# Mutating a minibinder against a Vagococcus transaldolase family protein

The binder covered a largely hydrophobic surface of its target, a transaldolase family protein from Vagococcus. In the starting model, this surface comprised a β-strand edge, the neighbouring helices and the target's N-terminal segment.

Target sequence: MASIKQSHPETSLLATAIYSAEQMYLAALAGCQYIAPYVNRMQVAGIDPYEEIHLARTFIDQKDLTAQIMGASFKNTRQIKKSYQAGAHVTTVAPDVLKQMSTQTIVEQAIAQFEKDSRSLS

Starting binder, 88 residues: GTLYFKNPKAVYELVKLIKKMKKGEMSSKDRKKFEKYFNEMLDEMAEYEDLQFILSKNKPPFDIILKNGKPVGFKFGNLEIYAEEFLQ

Backbone model:
């Protein structure tokens, strides 16, 4: 038998349904650990999610805040890539979007990290 | 709660392959098997509306879960995937 257990950030430390940099500033100042801009939904609403992420990341870094930007609401892998380029720390990805990613690239990254971890112990 | 796979074979094969991956023993044939079973696992997981992978830019996506030194599953992001027949 095979099963899945899923962990989530604690709800009181997570700001979700974010559509602007200003909402991210306020969540970061309020002490939220994770701040989740809804990337695809922002684009559908005519908002540039990558500019908003960049502005919020710049603010967080300049103020030495500990909040992490967790990109969410992805429809494709390009949105994930652009979110990281804009300054997101982590992403939340649905299985159907993950299937669009190169499995071989994921494997290669994991192998490289396992090798790096092994060398750091010596 | 806990979600259960209808077809656990893909999970069992992935545990074996990730163990090889961690040892640096993945062949090109093993990589093709990984792609097959990983996609089969994702196909079943895609039927659940609430499943989300939380992935980091700077952390490896996979690790082995051990219980008393024995592989019992693997992690992928925030998900813990258990292969209960590996306990036997």
């Amino acid at each position: 038998m095979a099963s899945i257990k899923q962990s989530h950030p604690e709800t009181s430390l997570l700001a979700t349904a974010i559509y602007s940099a200003e909402q991210m500033y306020l969540a970061a100042l309020a002490g939220c650990q994770y701040i989740a801009p809804y990337v695809n939904r922002m684009q559908v609403a005519g908002i540039d999610p990558y500019e908003e992420i960049h502005l919020a990341r710049t603010f967080i870094d300049q103020k030495d805040l500990t909040a992490q930007i967790m990109g969410a609401s992805f429809k494709n892998t390009r949105q994930i890539k652009k979110s990281y380029q804009a300054g997101a720390h982590v992403t939340t990805v649905a299985p159907d979007v993950l299937k669009q990613m190169s499995t071989q690239t994921i494997v290669e990254q994991a192998i490289a990290q396992f090798e790096k971890d092994s060398r750091s112990l010596s | 709660g806990t979600l259960y796979f209808k077809n656990p074979k893909a999970v069992y094969e992935l545990v074996k392959l990730i163990k090889k991956m961690k040892k640096g023993e993945m062949s090109s044939k093993d990589r093709k098997k990984f792609e097959k079973y990983f996609n089969e696992m994702l196909d079943e997981m895609a039927e659940y509306e609430d499943l989300q992978f939380i992935l980091s830019k700077n952390k490896p996506p996979f690790d082995i879960i051990l219980k008393n030194g024995k592989p019992v599953g693997f992690k992928f992001g925030n998900l813990e995937i258990y292969a209960e027949e590996f306990l036997q």

All structures and effects below came from computational prediction, and none was confirmed by experiment. Each mutant was compared with the working design, the best binder up to that point. Mutations always refer to binder residues.

## 1. Pro8Leu, Glu35Gln, Asp50Ala

Pro8, in the first helix, touched target Met1 and Ala2. Glu35, in the second, lay against target Thr103, and loop residue Asp50 grazed target Gln6. Predicted affinity fell sharply. No reliable binding arrangement emerged, leaving the cause unclear.

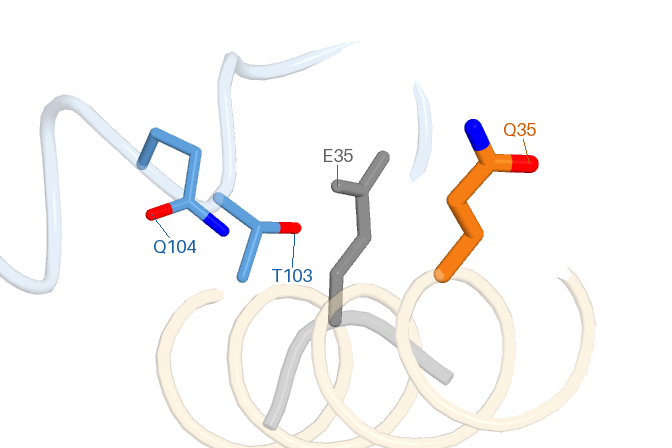
Glu35Gln overlaid on the earlier pose near target Thr103 and Gln104, with the old side chain gray, the new one orange and target residues blue. Here and below, any dashes link polar atoms that lie close in one sampled model; the text counts only contacts that most of the models share.

## 2. Leu3Phe, Phe5Leu, Asp50Asn

Leu3 and Phe5, in the first strand, made backbone hydrogen bonds with target Ile4 and Ala2, respectively; Asp50 skimmed target Gln6. The predicted effect was neutral, and the starting design was kept. The backbone pairing survived, perhaps because it depended little on side chains. Phe3 and Asn50 engaged target Gln6, while Leu5 lost touch with target Ser3.

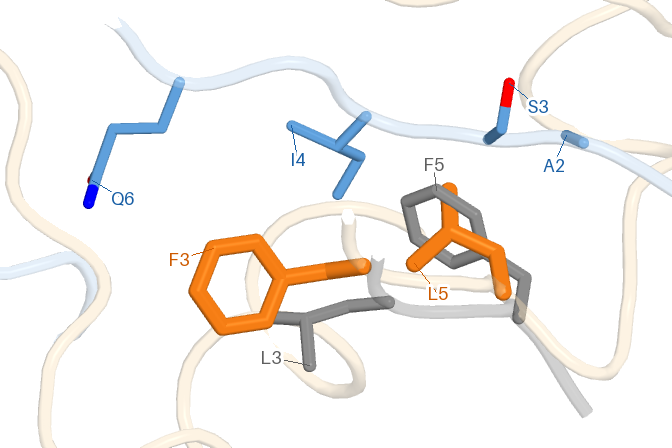
Phe5Leu and Leu3Phe beside target Ala2, Ser3, Ile4 and Gln6.

## 3. Arg31Leu, Phe53Val, Glu85Asp

Arg31, in the second helix, hydrogen-bonded through its backbone to target Gln104. Phe53, in the second strand, paired with target Val93 and touched Pro95 and Leu98 beyond it. Glu85 brushed target Met1.

This mutant came out ahead in the prediction and became the working design. Leu31 met target Val107, plausibly suiting that nonpolar spot better than a charged side chain. Val53, a good strand former, kept the pairing and the Leu98 contact. Asp85 made no lasting contact, and the first strand loosened from the target's N-terminus.

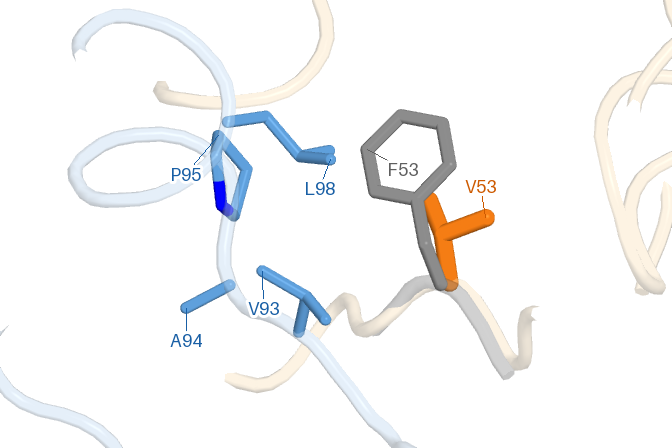
Phe53Val beside target Val93, Ala94, Pro95 and Leu98.

## 4. Phe5Leu, Ser56Ala, Lys59Arg

Phe5 now had no persistent target contact. Ser56, in the second strand, lightly touched target Tyr84, His89 and Val90, and Lys59 grazed target Gln113. The mutations were predicted to destabilize the complex severely. The binder could not be placed with confidence, which those faint contacts did not explain.

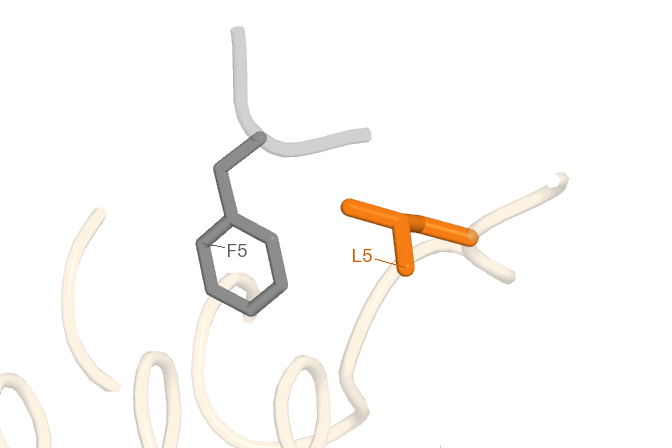
Phe5Leu superimposed on the earlier pose, with no target residue near enough to draw.

## 5. Ala46Val, Asn58Tyr, Phe62Tyr

Ala46, in the second helix, skimmed target Pro95 and Lys99; loop residue Asn58 skimmed target Gln113, Lys116 and Asp117. Phe62, in the third strand, rested on target Ile106 and Ala110. The mutant underperformed badly in silico and gave no dependable model. Every side chain grew, so crowding was one possibility.

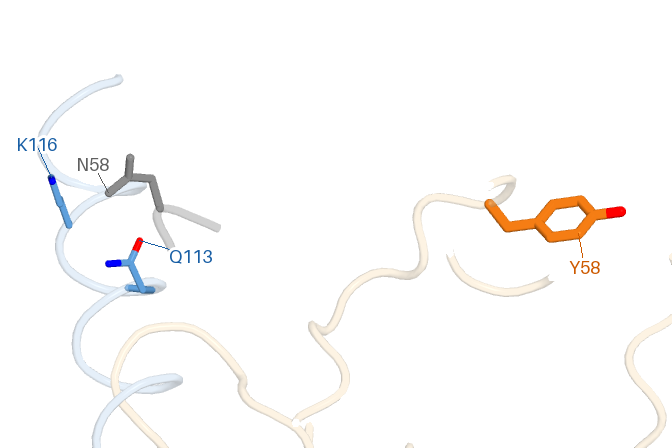
Asn58Tyr overlaid on the earlier pose near target Gln113 and Lys116.

## 6. Asp43Tyr, Lys57Arg, Pro60Lys

Asp43, in the second helix, formed a salt bridge with target Lys99. In the loop, Lys57 touched target Tyr84, and Pro60 met target Gln113, Phe114 and Asp117. The predicted effect was strongly negative, with the binder's placement uncertain. Removing both the bridging charge and a loop-stiffening proline may have contributed.

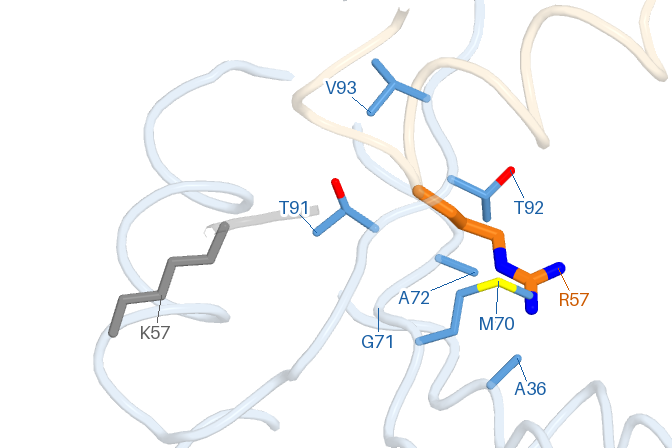
Lys57Arg superimposed on the earlier pose, with target residues including Met70, Thr91, Thr92 and Val93.

## 7. Phe34Leu, Gln52Asn, Ile54Leu

Helix residue Phe34 covered target Thr103 and Val107. Gln52 hydrogen-bonded to target Thr92, and strand residue Ile54 touched target Met70. The mutant came out far behind in the prediction, without a trustworthy pose. Though conservative, the changes may have cost aromatic surface, hydrogen-bonding reach and strand preference.

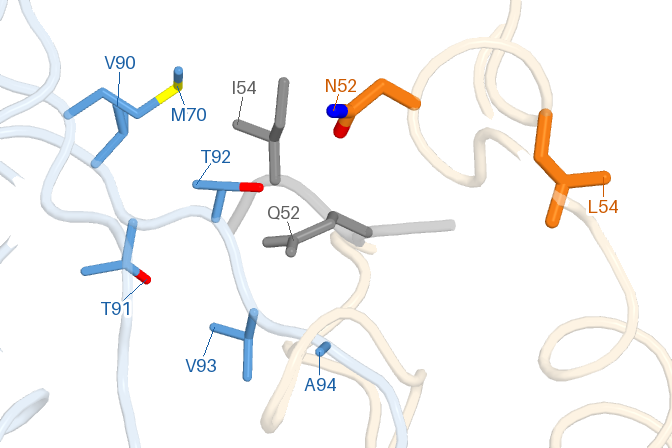
Gln52Asn and Ile54Leu overlaid on the earlier pose beside target Met70 and the Val90 to Ala94 stretch.

## 8. Met26Phe, Leu55Phe, Lys57Ala

Loop residue Met26 touched target Val107 and Ile111. Leu55, in the second strand, hydrogen-bonded through its backbone to target Tyr84 and Thr91, and Lys57 leaned on the same tyrosine.

Predicted affinity rose, and all three mutations were carried forward. Phe55 kept the backbone bonds and reached target Val93, Leu98 and Met101, apparently filling a hydrophobic hollow. Ala57 extended the backbone pairing to target His89, while Phe26 retained methionine's partners. Better filling and longer pairing could both have helped.

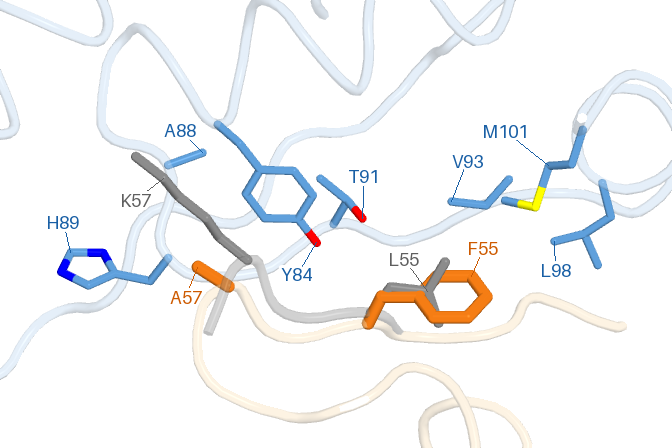
Leu55Phe and Lys57Ala among target Tyr84, His89, Thr91, Val93, Leu98 and Met101.

## 9. Leu31Tyr, Glu35Leu, Pro61Ile

Leu31 sat against target Thr103, Gln104 and Val107, Glu35 against target Thr103, and loop residue Pro61 against target Ile106 and Ala110. Predicted affinity dropped steeply, and no arrangement was convincing. Tyrosine's bulk or a more flexible loop might have been responsible.

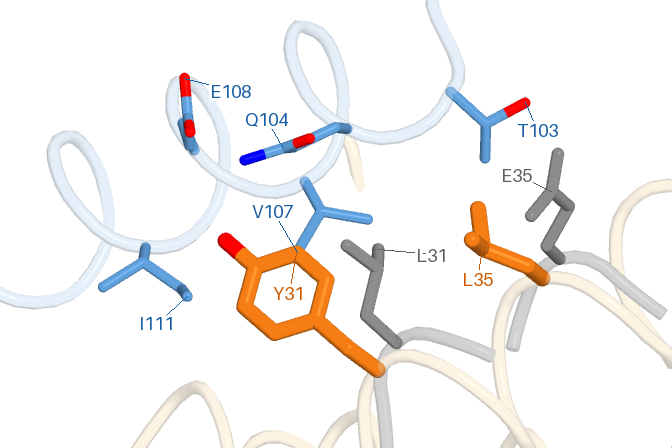
Leu31Tyr and Glu35Leu near target Thr103, Gln104, Val107 and Ile111.

## 10. Phe55Tyr, Ser56Gly, Phe62Leu

Phe55 contacted target Val93, Leu98 and Met101, Ser56 brushed the target's strand, and Phe62 touched target Ile106. The changes were predicted to destabilize the complex greatly. Tyr55 kept its backbone bonds but lost target Val93 and Leu98, suggesting that a hydroxyl fitted the hollow poorly. Gly56 may have loosened the strand. Leu62 still met target Ile106 and added Ala110.

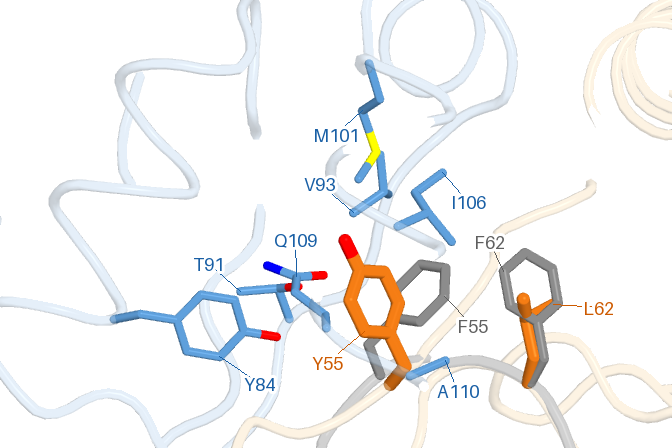
Phe55Tyr and Phe62Leu with target Val93, Met101, Ile106 and Ala110.

## 11. Glu35Asp, Glu49Pro, Leu87Arg

Glu35 lay against target Thr103, while loop residues Glu49 and Leu87 had no stable partners on the target. The mutant outperformed the working design in silico and replaced it.

The shorter Asp35 hydrogen-bonded to target Thr103, and binder Phe38 and Phe76 gained contact with target Ile106. Pro49 only grazed target Pro95 but may have stiffened its loop; Arg87 stayed clear of the target. The hydrogen bond offered a plausible, though unisolated, explanation.

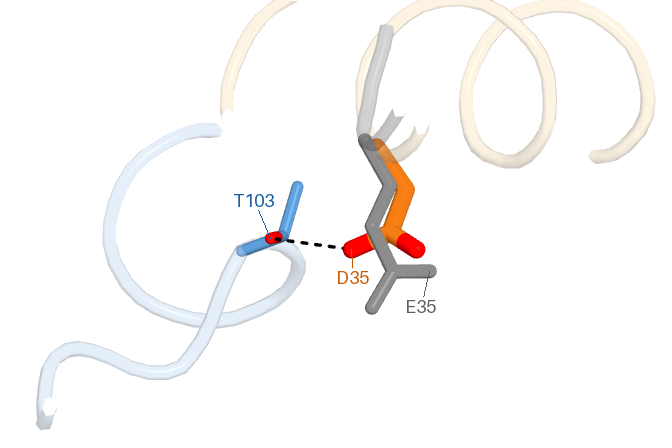
Glu35Asp beside target Thr103.

## 12. Pro49Val, Pro61Ile, Phe62His

Pro49 skimmed target Pro95, and both Pro61 and Phe62 rested on target Ile106 and Ala110. The predicted effect was heavily negative. The binder shifted, regaining N-terminal target contacts while Phe55 lost target Met101. Val49 made no lasting contact and Ile61 kept proline's partners, but His62 left the patch, perhaps being too polar for it.

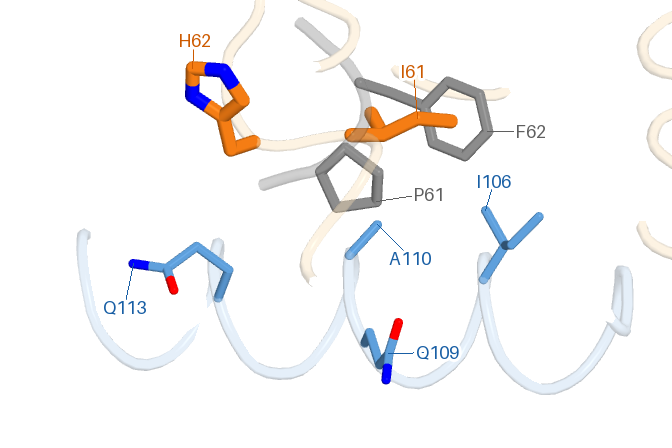
Pro61Ile and Phe62His near target Ile106, Gln109, Ala110 and Gln113.

## 13. Met21Thr, Phe38Tyr, Pro49Phe

Met21, in the first helix, spanned target Val107, Ile111 and Phe114. Phe38 touched target Ile106, and Pro49 brushed target Pro95. The mutant fell well behind in the prediction. In a shifted pose, Thr21 kept only target Ile111, Tyr38 scarcely reached the target, and Phe49 met target Ile4. Thinner hydrophobic coverage of the target helix was a likely cause.

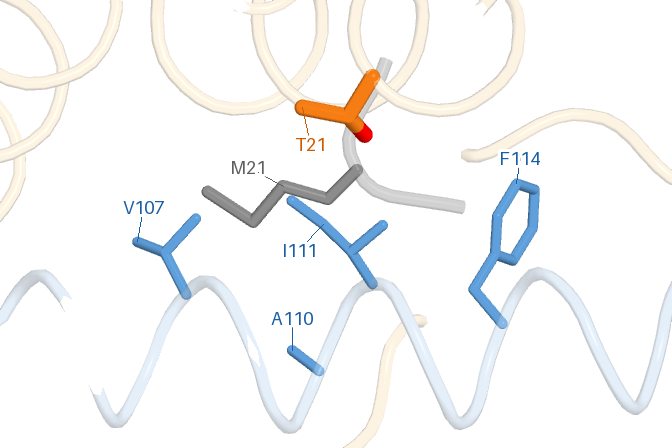
Met21Thr facing target Val107, Ala110, Ile111 and Phe114.

## 14. Phe5Ile, Leu31Glu, Ser56Pro

Phe5 lacked a regular target partner, Leu31 covered target Thr103, Gln104 and Val107, and Ser56 lightly met the target's strand. Predicted affinity fell. Glu31 retained only target Gln104, consistent with charge being unwelcome beside Val107. Ile5 and Pro56 changed little locally, though Phe55 lost target Met101.

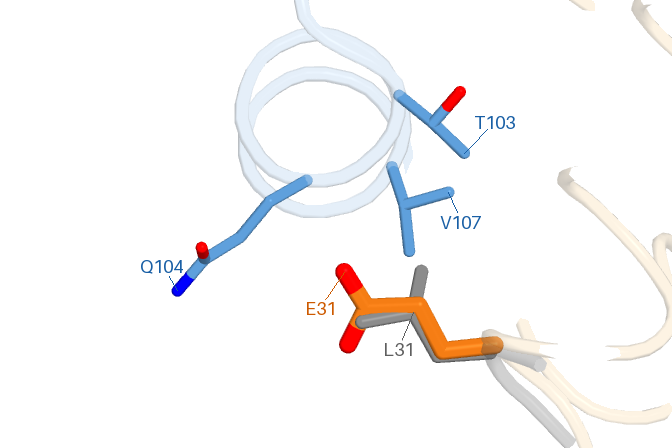
Leu31Glu beside target Thr103, Gln104 and Val107.

## 15. Met21Arg, Leu31Glu, Lys59Arg

Met21 and Leu31 both contacted the target helix around Val107, while Lys59 grazed target Gln113. The mutant greatly underperformed in silico. The binder moved: Arg21 kept only target Ile111, Glu31 lost steady contact, and Arg59 remained peripheral. Placing charges against a nonpolar face probably disfavored the earlier arrangement.

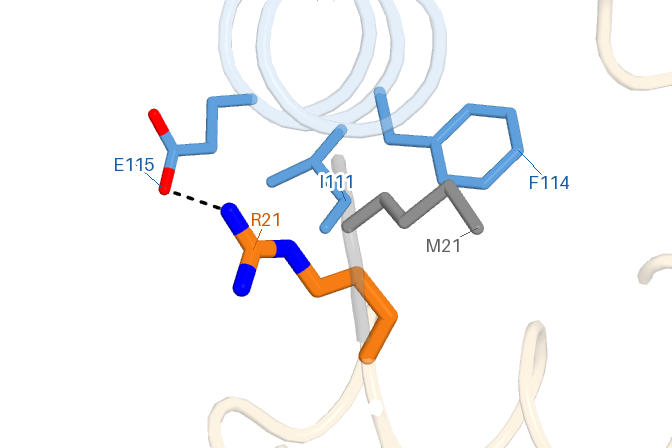
Met21Arg near target Ile111, Phe114 and Glu115, with the old binder overlaid on the new pose.

## 16. Leu31Arg, Ile54Thr, Ser56Ala

Leu31 lay on target Thr103, Gln104 and Val107, Ile54 touched target Thr92, and Ser56 skimmed the same strand. The mutations were predicted to destabilize the complex. Thr54 gained a hydrogen bond to target Thr92, and Ala56 remained marginal. Like glutamate, Arg31 held only target Gln104, suggesting again that this position favored a hydrophobic side chain.

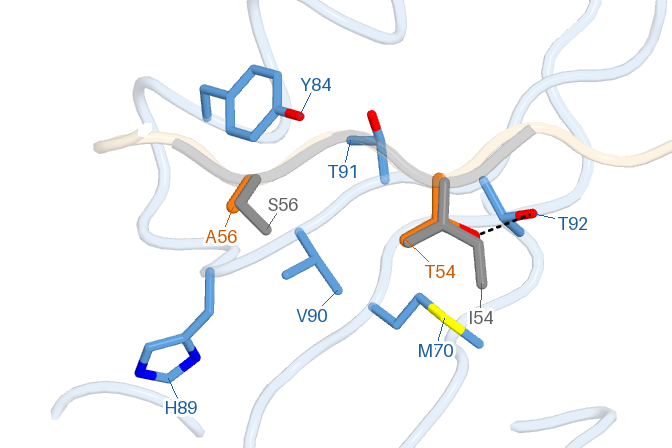
Ile54Thr and Ser56Ala with target Met70, Tyr84, His89, Val90, Thr91 and Thr92.

## The best design

Mutant 11, which also carried the mutations of mutants 3 and 8, was best overall. It came out far ahead of the start in the prediction, with a confidently modelled interface.

Final sequence: GTLYFKNPKAVYELVKLIKKMKKGEFSSKDLKKFDKYFNEMLDEMAEYPDLQVIFSANKPPFDIILKNGKPVGFKFGNLEIYAEDFRQ

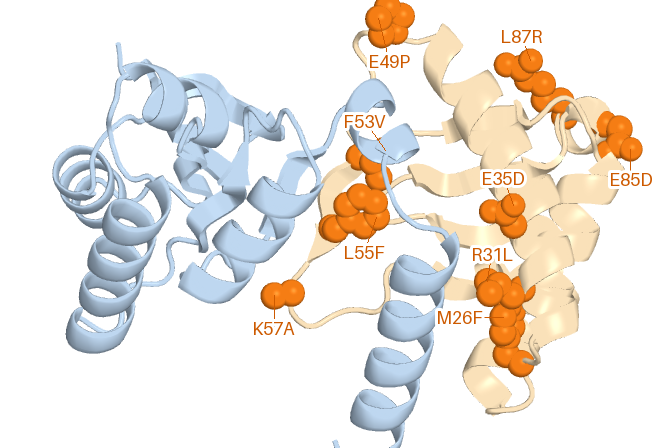
The final complex, with the target pale blue, the binder pale orange and side chains that differ from the start as orange spheres.

## What this target wants from a binder

Because mutations always came in groups, the preferences at individual positions are inferences.

The predictions favored backbone pairing of binder Val53, Phe55 and Ala57 with target Val93, Thr91 and His89. Phenylalanine at 55 also suited the hollow formed by target Val93, Leu98 and Met101.

They also favored nonpolar coverage of the target helix. Binder Met21, Phe26, Leu31 and Phe34 surrounded target Val107, with Met21 reaching Ile111 and Phe114 further along. Binder Phe38, Pro61, Phe62 and Phe76 covered target Ile106. Polar links accompanied this core: binder Asp35 to target Thr103, binder Asp43 to target Lys99, and binder Gln52 to target Thr92.

The predictions argued against charge at binder positions 21 and 31, polar rings at 38, 55 and 62, and replacing the prolines at 49, 60 and 61. Contacts with the target's N-terminal segment appeared dispensable, and regaining them did not make up for a disturbed core.